Editing a nanobody against a Sphingomonadales thioesterase domain

The nanobody covered a surface made from three parts of its target, a thioesterase domain-containing protein from Sphingomonadales: the N-terminal segment, the end of a helix with the loop after it, and a loop near the C-terminus. All structures and binding effects described here were predicted by computer, and none was measured in a laboratory.

Target sequence: MSEFPMALASGTFRLDAALDDRTRLSCRSEPRSGSEAHPIFAFVAALRGAGTSIETLCSLCGCSIADGPVLASCDIQYLAPMPVEQTYRVDARIAERIEKPSRRFGQAVHAFVEFSIGRGEDECARVRLHIIMPRSADHG

Starting nanobody: EVQLVESGGGLVQAGESLRLSCAASGSTSGIISTGWYRQPPGKQREGVAAIDDKGNTAYAESVKGRFAISKANAKNTVYLQMNSLRPEDTAVYYCKVSQGRNDYWGQGTQVTVSS

Folding the sequences together gives this model.
């Protein structure tokens, strides 16, 4: 049984054409041929635009970043185009928190964090992260 | 071990406010986060709000903008300010503290909101 979902602080992400140009160059991707940003920006918006740090996510889940959380998976659903020269709203929530045994850590919290990247009334992308947080025996 | 005492519950009318308190005692160093949970009549317990040791907060969508969680570190006390109360906020409210691998729960305090 999940004690969540709980909404996290909202944030924003500005997607400038220059940022997209630099990212495409760094990744050796094709130059942009129109207004749509590189698909990576759904993930970048989630991480850079979130109003909540990974440290805070750990703490709100009752865990410490010092115990070494790991990203188990990232799933992205693309719902609408993300043009450059736009500011996106980034909403986030802890959708699930499940504590269970772990072969790697003995005991761990599994957190599923969902981000919604939107523009105006439109949801452009949805990012779902599965984060595994070791549950430390000593926080003293 | 940590012991928690909730207080501040009661009977109020819709639109009114209440302030719940969760006072922690015992071995309170190293508390990572404190949360408020509620169990409405005949329903499963659900999360309401949480605050971590640095003051970052999270809220259930149904209470966002109406409830505010805060803490007074010198008193080892976490508060839940509940404004614009609605009948659907009626529940037993529980405080939970996370410290290391342990979660500690309070006994609960009843909040009843009449129309």
């Amino acid at each position: 049984m999940s004690e969540f979902p709980m909404a996290l602080a909202s944030g924003t992400f500005r997607l400038d054409a220059a940022l997209d140009d630099r990212t495409r160059l760094s990744c050796r991707s094709e130059p942009r041929s129109g207004s749509e940003a590189h698909p990576i920006f759904a993930f970048v918006a989630a991480l850079r635009g979130a109003g909540t740090s990974i440290e805070t996510l750990c703490s709100l889940c009752g865990c410490s970043i010092a115990d070494g959380p790991v990203l188990a998976s990232c799933d992205i659903q693309y719902l609408a185009p993300m043009p450059v020269e736009q500011t996106y709203r980034v909403d986030a929530r802890i959708a699930e928190r499940i504590e269970k045994p772990s072969r790697r850590f003995g005991q761990a919290v599994h957190a599923f964090v969902e981000f919604s990247i939107g523009r105006g009334e439109d949801e452009c992308a949805r990012v779902r992260l599965h984060i595994i947080m070791p549950r430390s025996a000593d926080h003293g | 071990e940590v012991q928690l005492v909730e207080s501040g519950g009661g009977l109020v009318q819709a639109g009114e406010s209440l302030r719940l308190s969760c006072a922690a005692s015992g071995s309170t160093s190293g508390i990572i986060s404190t949360g408020w949970y509620r169990q409405p009549p005949g329903k499963q317990r659900e999360g309401v709000a949480a605050i971590d040791d640095k003051g970052n907060t999270a809220y259930a969508e149904s209470v966002k903008g109406r409830f505010a969680i805060s803490k007074a570190n010198a008193k080892n006390t976490v508060y839940l300010q509940m404004n614009s109360l609605r009948p659907e906020d009626t529940a037993v409210y529980y405080c939970k503290v996370s410290q290391g691998r342990n979660d500690y729960w309070g006994q609960g305090t009843q909040v009843t909101v009449s129309s």

Residues are numbered sequentially along each chain, not by an antibody scheme. In the starting model, the binder's CDR1 and CDR2 lay against target residues E55 to C63, its Y37 and K96 held target E3, and its CDR3 ran alongside target R135 and S136. Each trial edited the best design so far, called the template, and was compared with it.

Trial 1 combined I32L in CDR1 with D52G and T57A in CDR2, and gave a better predicted binder. L32 kept isoleucine's packing against target G62 and C63, though not S59. G52 only grazed target S59 and L60, where the aspartate had rested, and position 57 stayed peripheral. Binder S33 now reached target L60, and framework R45 and G47 gained backbone hydrogen bonds to target S2. Removing a carboxylate from beside a leucine may have helped, but no edit was tested alone. All three were carried forward.

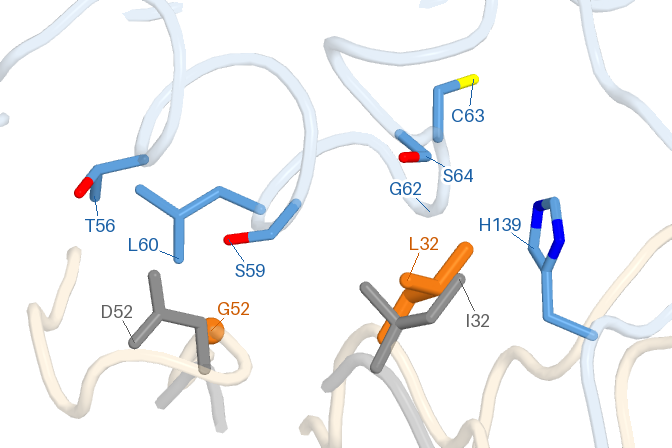
I32L and D52G near target S59, L60, G62 and C63, with old side chains in gray, new ones in orange and target residues in blue. Only one of the repeated predictions is pictured each time, with dashes for its possible hydrogen bonds; the discussion ignores those that don't recur across predictions.

In trial 2, S33I, K54Q and G100F, one in each CDR, produced a far poorer predicted binder. In the template, S33 touched target L60, K54 paired with target E55, and the G100 backbone bonded to target R135. The variant could not be placed reliably, so crowding at the two small residues and loss of the salt bridge were only possible explanations.

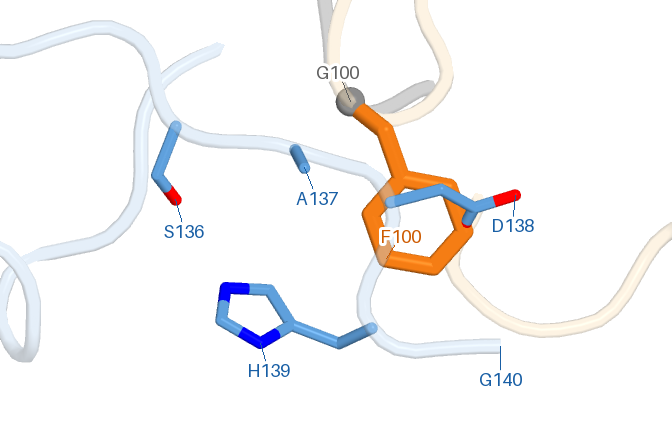
G100F laid onto the template's pose, beside target S136 to G140.

Trial 3 made D53Q in CDR2 with K96Y and D103H in CDR3, and the variant was a much poorer predicted binder. D53 had hydrogen-bonded to target S59, while K96 and D103 had formed salt bridges with target E3 and R135. No dependable complex emerged. Tyrosine and histidine cannot supply those charges, which may have loosened two anchors at once.

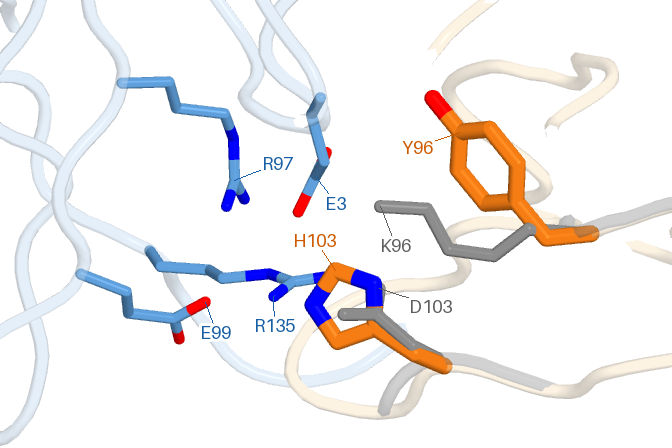
D103H and K96Y overlaid on the template's pose, with target E3, R97, E99 and R135.

Trial 4, with I51L and N56Q in CDR2 and R101I in CDR3, also yielded a far poorer predicted binder. Position 51 remained marginal, and Q56 added a hydrogen bond to target T56. R101 had bonded to the target backbone at F105, R135 and S136 and leaned on Q107 and A137, whereas isoleucine kept only packing with S136. Binder K96 also lost its salt bridge to target E3, and binder R45 left target M1. These losses probably outweighed the new bond.

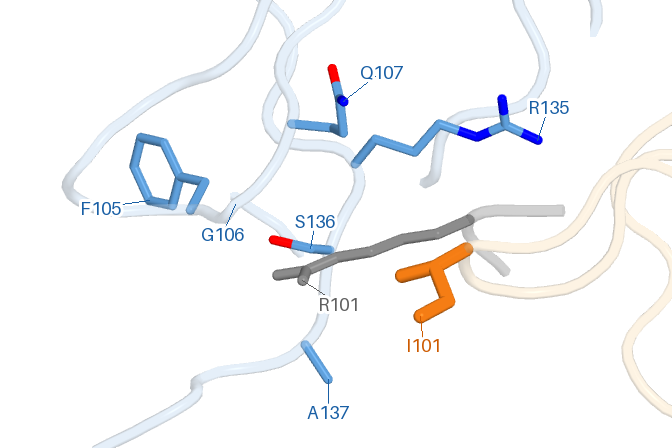
R101I among target F105, Q107, R135 and S136.

Trial 5 tested N102D alone in CDR3, which made the design a much poorer predicted binder. The asparagine's backbone had bonded to target R135, but the aspartate hardly reached it. Further away, binder R45 lost its bond to target S2 and binder W105 lost contact with target M1, suggesting a shift in how the nanobody sat. Placing an acid near an arginine did not guarantee a salt bridge.

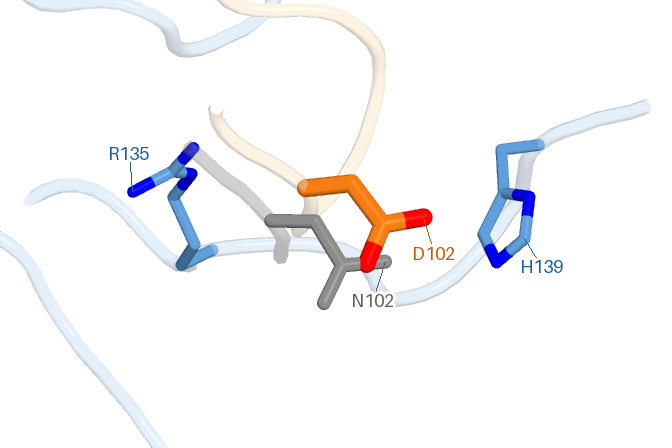
N102D with target R135 and H139.

L32P, the sole edit of trial 6, gave a far poorer predicted binder. Leucine had covered target G62 and C63, and the variant had no trustworthy placement. Proline has less reach and restricts the backbone, so it may have distorted CDR1.

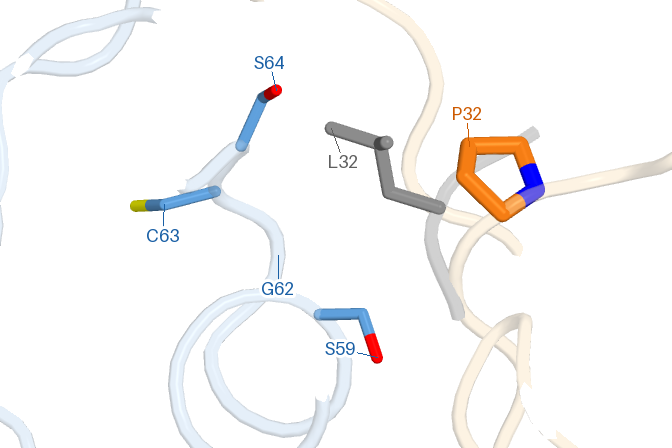
L32P laid onto the template's pose, near target S59, G62 and C63.

Trial 7 tried L32F at the same site, and this too was a far poorer predicted binder. Again the packing on target G62 and C63 gave way to an uncertain pose. Since isoleucine and leucine had both fitted, the site seemed to need a branched aliphatic shape, with hydrophobicity alone not enough.

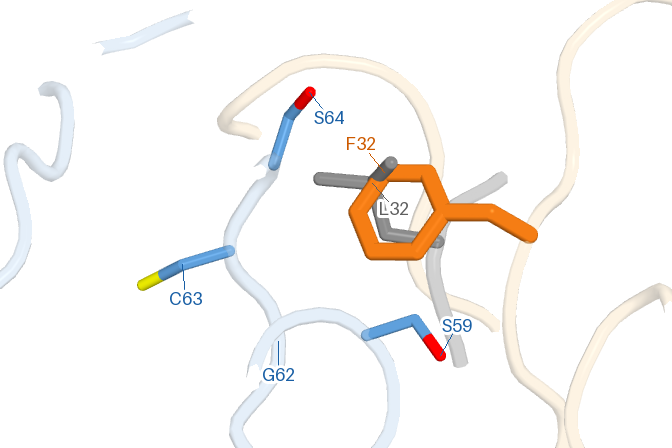
L32F beside target S59, G62, C63 and S64.

Trial 8 brought together N56Y in CDR2 and Q99L and R101Y in CDR3, resulting in a much poorer predicted binder. N56 had rested on target T56, Q99 had only brushed target R135, and R101 had gripped the target's C-terminal loop. Without a reliable model of the complex, losing the arginine's hydrogen bonds and adding bulk at 56 were both plausible causes.

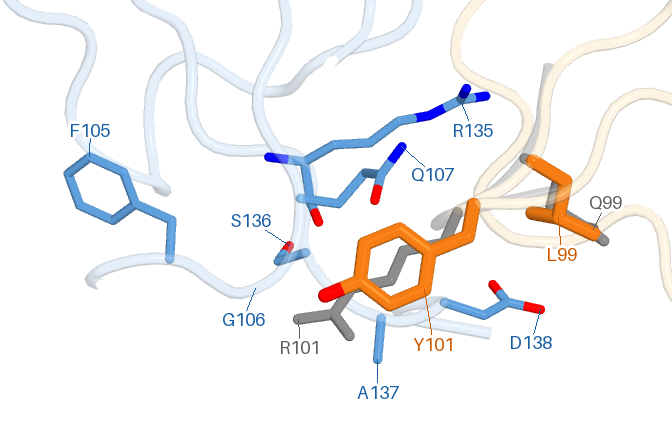
R101Y and Q99L overlaid on the template's pose, with target F105, Q107, R135 and S136.

In trial 9, the CDR1 edits S29T, L32N and S33D left a far poorer predicted binder. S29 had bonded to the backbone of target G140, and the new contacts could not be established. A polar amide replacing the leucine over target G62 and C63, or a charge beside target L60, may have suited these largely nonpolar contacts badly.

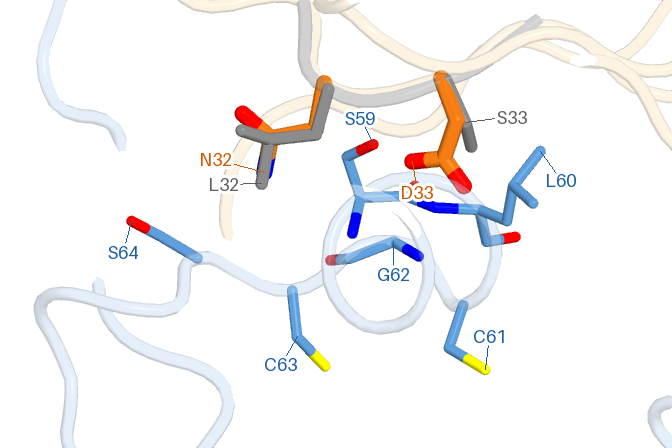
S33D and L32N laid onto the template's pose, along target S59 to S64.

Trial 10 made the single CDR2 edit N56G and produced a far better predicted binder. Asparagine had pressed against target T56, while glycine only skimmed T56 and L60, and binder K54 lost its salt bridge to target E55. The contacts alone therefore did not explain the gain. Glycine may have relieved crowding against the helix or allowed a more relaxed turn. This variant became the template.

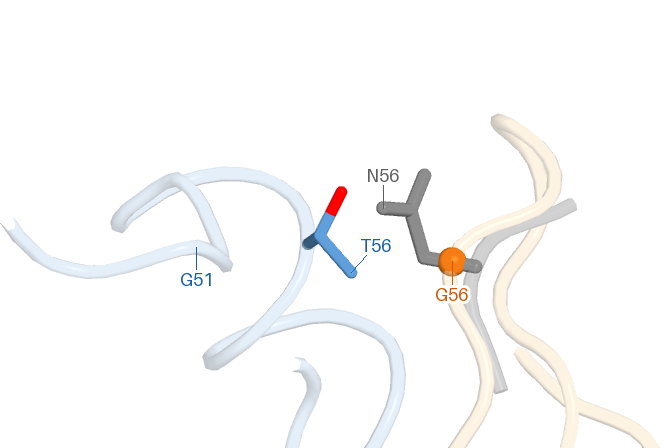
N56G next to target G51 and T56.

With S33V, G52N and D103S, trial 11 returned a much poorer predicted binder. In the template, S33 bonded to the backbone of target S59 and touched L60, G52 lay near the same pair, and D103 paired with target R135. The variant found no convincing pose, perhaps because it enlarged two residues facing the helix while removing a salt bridge.

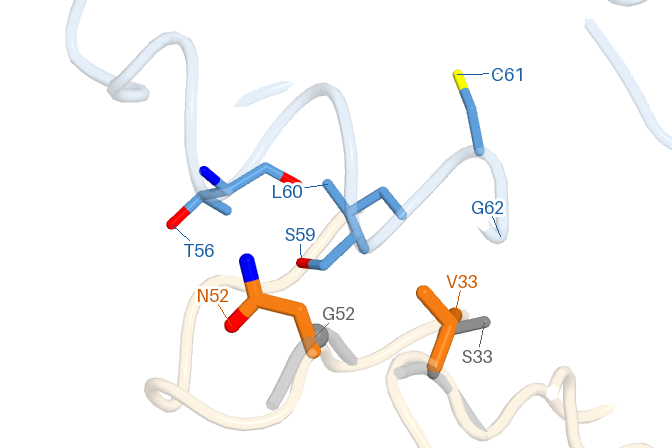
S33V and G52N overlaid on the template's pose, near target T56, S59 and L60.

Trial 12 introduced A50M and K54S in CDR2 and S98R in CDR3, and the result was a better predicted binder. Alanine had scarcely reached the target, but M50 packed against its hydrophobic F4, M6 and L60. R98 replaced another marginal residue, forming a salt bridge with target E3 and lying against G62 and R97, despite the latter's like charge. S54 largely withdrew from target E55. The backbones of binder L32 and D53 gained bonds to target S59 as S33 lost its own, and binder R101 stopped packing against target S136. The new hydrophobic and ionic contacts were likely contributors, though their shares were unknown. All three edits entered the template.

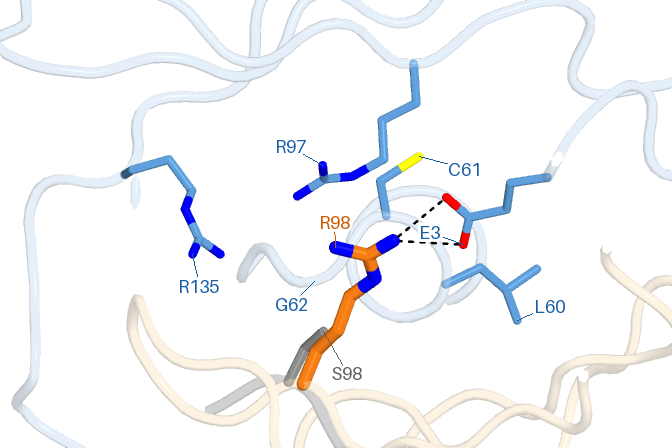
S98R with target E3, G62, R97 and R135.

Trial 13 applied D53E, K96Y and G100H, giving a poorer predicted binder. The nanobody adopted a different pose. Y96 lay on target L8 and A9 instead of pairing with E3, E53 moved from target S59 to P5 and R93, and H100 had no stable partner where glycine had bonded to target R135. The new contacts apparently did not repay the loss of the original arrangement.

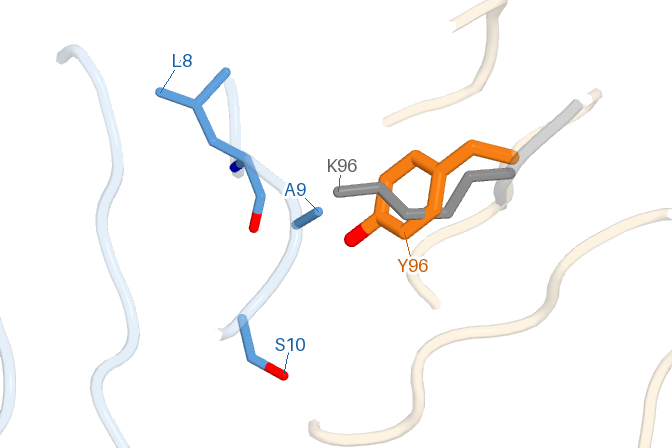
K96Y near target L8, A9 and S10, with the template laid onto the variant's pose.

S33G, D53E and G56S made trial 14 a far poorer predicted binder. G33 gave up the packing on target L60, E53 preserved the backbone bond to target S59, and S56 gained packing and a hydrogen bond with target T56. As in trial 4, an extra bond to T56 came without an overall gain. This was consistent with a preference for glycine at 56, although the other edits could have contributed.

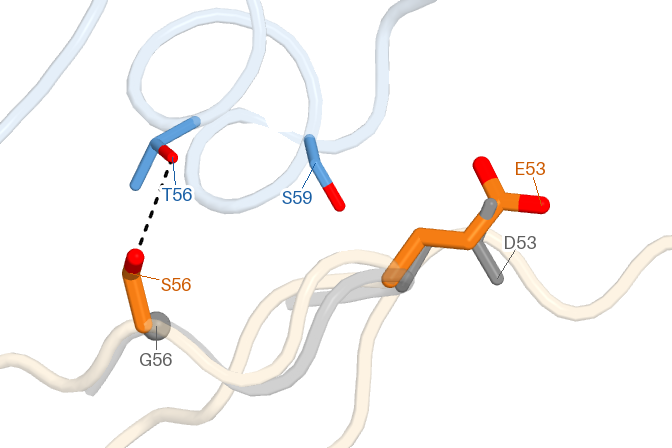
G56S and D53E beside target T56 and S59.

Trial 15 combined G52S, G56F and R98D into a much poorer predicted binder. S52 touched target L60, and F56 spread over target L8, G51, T52 and T56. However, D98 could not pair with target E3, and binder L32, S33 and D53 lost their holds on target S59 and L60. The charge reversal probably hurt, and the larger CDR2 residues may have lifted their neighbours off the helix.

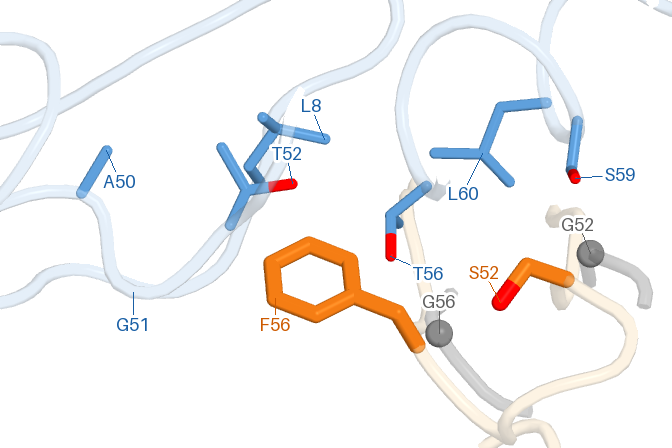
G56F and G52S among target L8, G51, T52, T56 and L60.

In trial 16, Y59E, R98G and G100R gave a far poorer predicted binder. Binder positions 59 and 100 kept their backbone bonds to target A7 and R135, since such bonds do not require a particular side chain. G98 lost the arginine's contacts with target E3, G62 and R97, and binder L32 lost its bond to target S59. Removal of R98 was thus the likeliest cause, though it was not isolated.

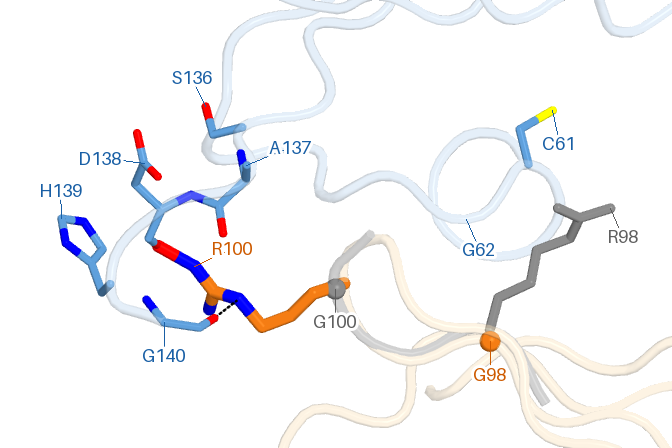
G100R and R98G with target C61, G62 and S136 to G140.

Trial 17 tested S33A, Y59R and R98K, and the variant was about as good a predicted binder as the template. K98 maintained the salt bridge to target E3 and lay against C61 and G62, suggesting that either long basic residue could serve. R59 kept the backbone bond to target A7 and added another hydrogen bond there, while A33 eased away from target L60 and binder D53 lost its bond to target S59. Gains and losses may have cancelled, and the edits were not kept.

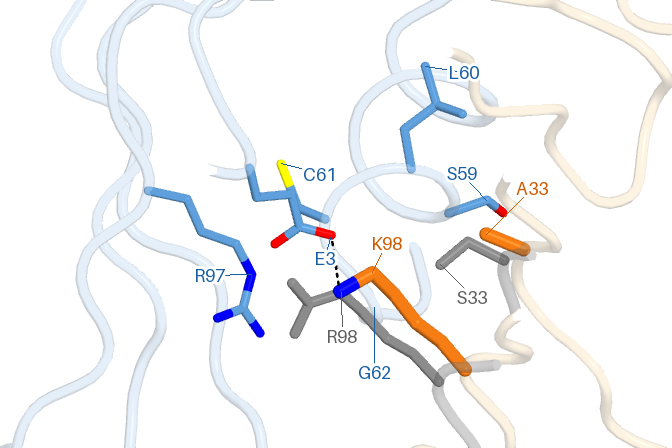
R98K and S33A near target E3, S59, L60, G62 and R97.

Trial 18 placed G52S, D53F and G56R in CDR2, and a far poorer predicted binder resulted. The two glycines had sat lightly against the target helix, with the D53 backbone bonded to target S59. The variant's position was too uncertain to read contacts from, but the outcome fitted the idea that this turn had little room to spare.

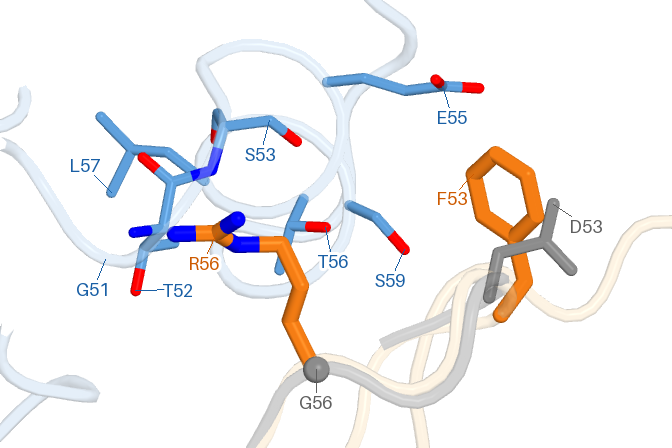
G56R and D53F laid onto the template's pose, near target T52, E55, T56 and S59.

The best design overall was the template from trial 12, carrying I32L, A50M, D52G, K54S, N56G, T57A and S98R. It was a far better predicted binder than the starting nanobody, with a confidently modelled interface.

Final nanobody: EVQLVESGGGLVQAGESLRLSCAASGSTSGILSTGWYRQPPGKQREGVAMIGDSGGAAYAESVKGRFAISKANAKNTVYLQMNSLRPEDTAVYYCKVRQGRNDYWGQGTQVTVSS

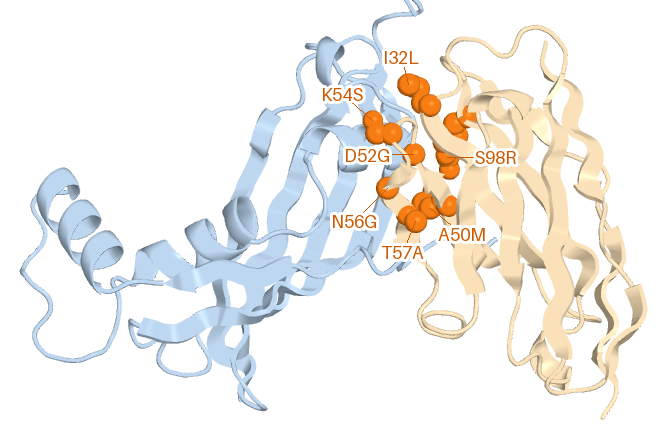
The whole final complex, with the target in pale blue, the binder in pale orange and side chains that differ from the start as orange spheres.

Against the target's helix and following loop, the predictions favored a branched aliphatic residue such as leucine at binder position 32, a small one such as serine at 33, and glycines at 52 and 56. Only the glycine at 56 was shown to help by itself. Toward the target's N-terminus, they favored a flexible hydrophobic residue such as methionine at 50, reaching target F4, M6 and L60, and a group of Y37, K96 and arginine or lysine at 98 around target E3. Backbone bonds from binder R45, G47 and Y59 held the same segment. At the target's C-terminal loop, the favored designs retained binder G100, R101, N102 and D103.

The predictions argued against proline or phenylalanine at binder position 32 and aspartate at 102, each tested alone. Combined edits also cautioned against enlarging 52 or 56, putting a branched or acidic residue at 33, and removing the charges at 96, 98, 101 or 103. Added contacts did not by themselves improve predicted binding: the favored design stayed compact in the CDR2 turn and extended its side chains toward the target's hydrophobic patch and E3.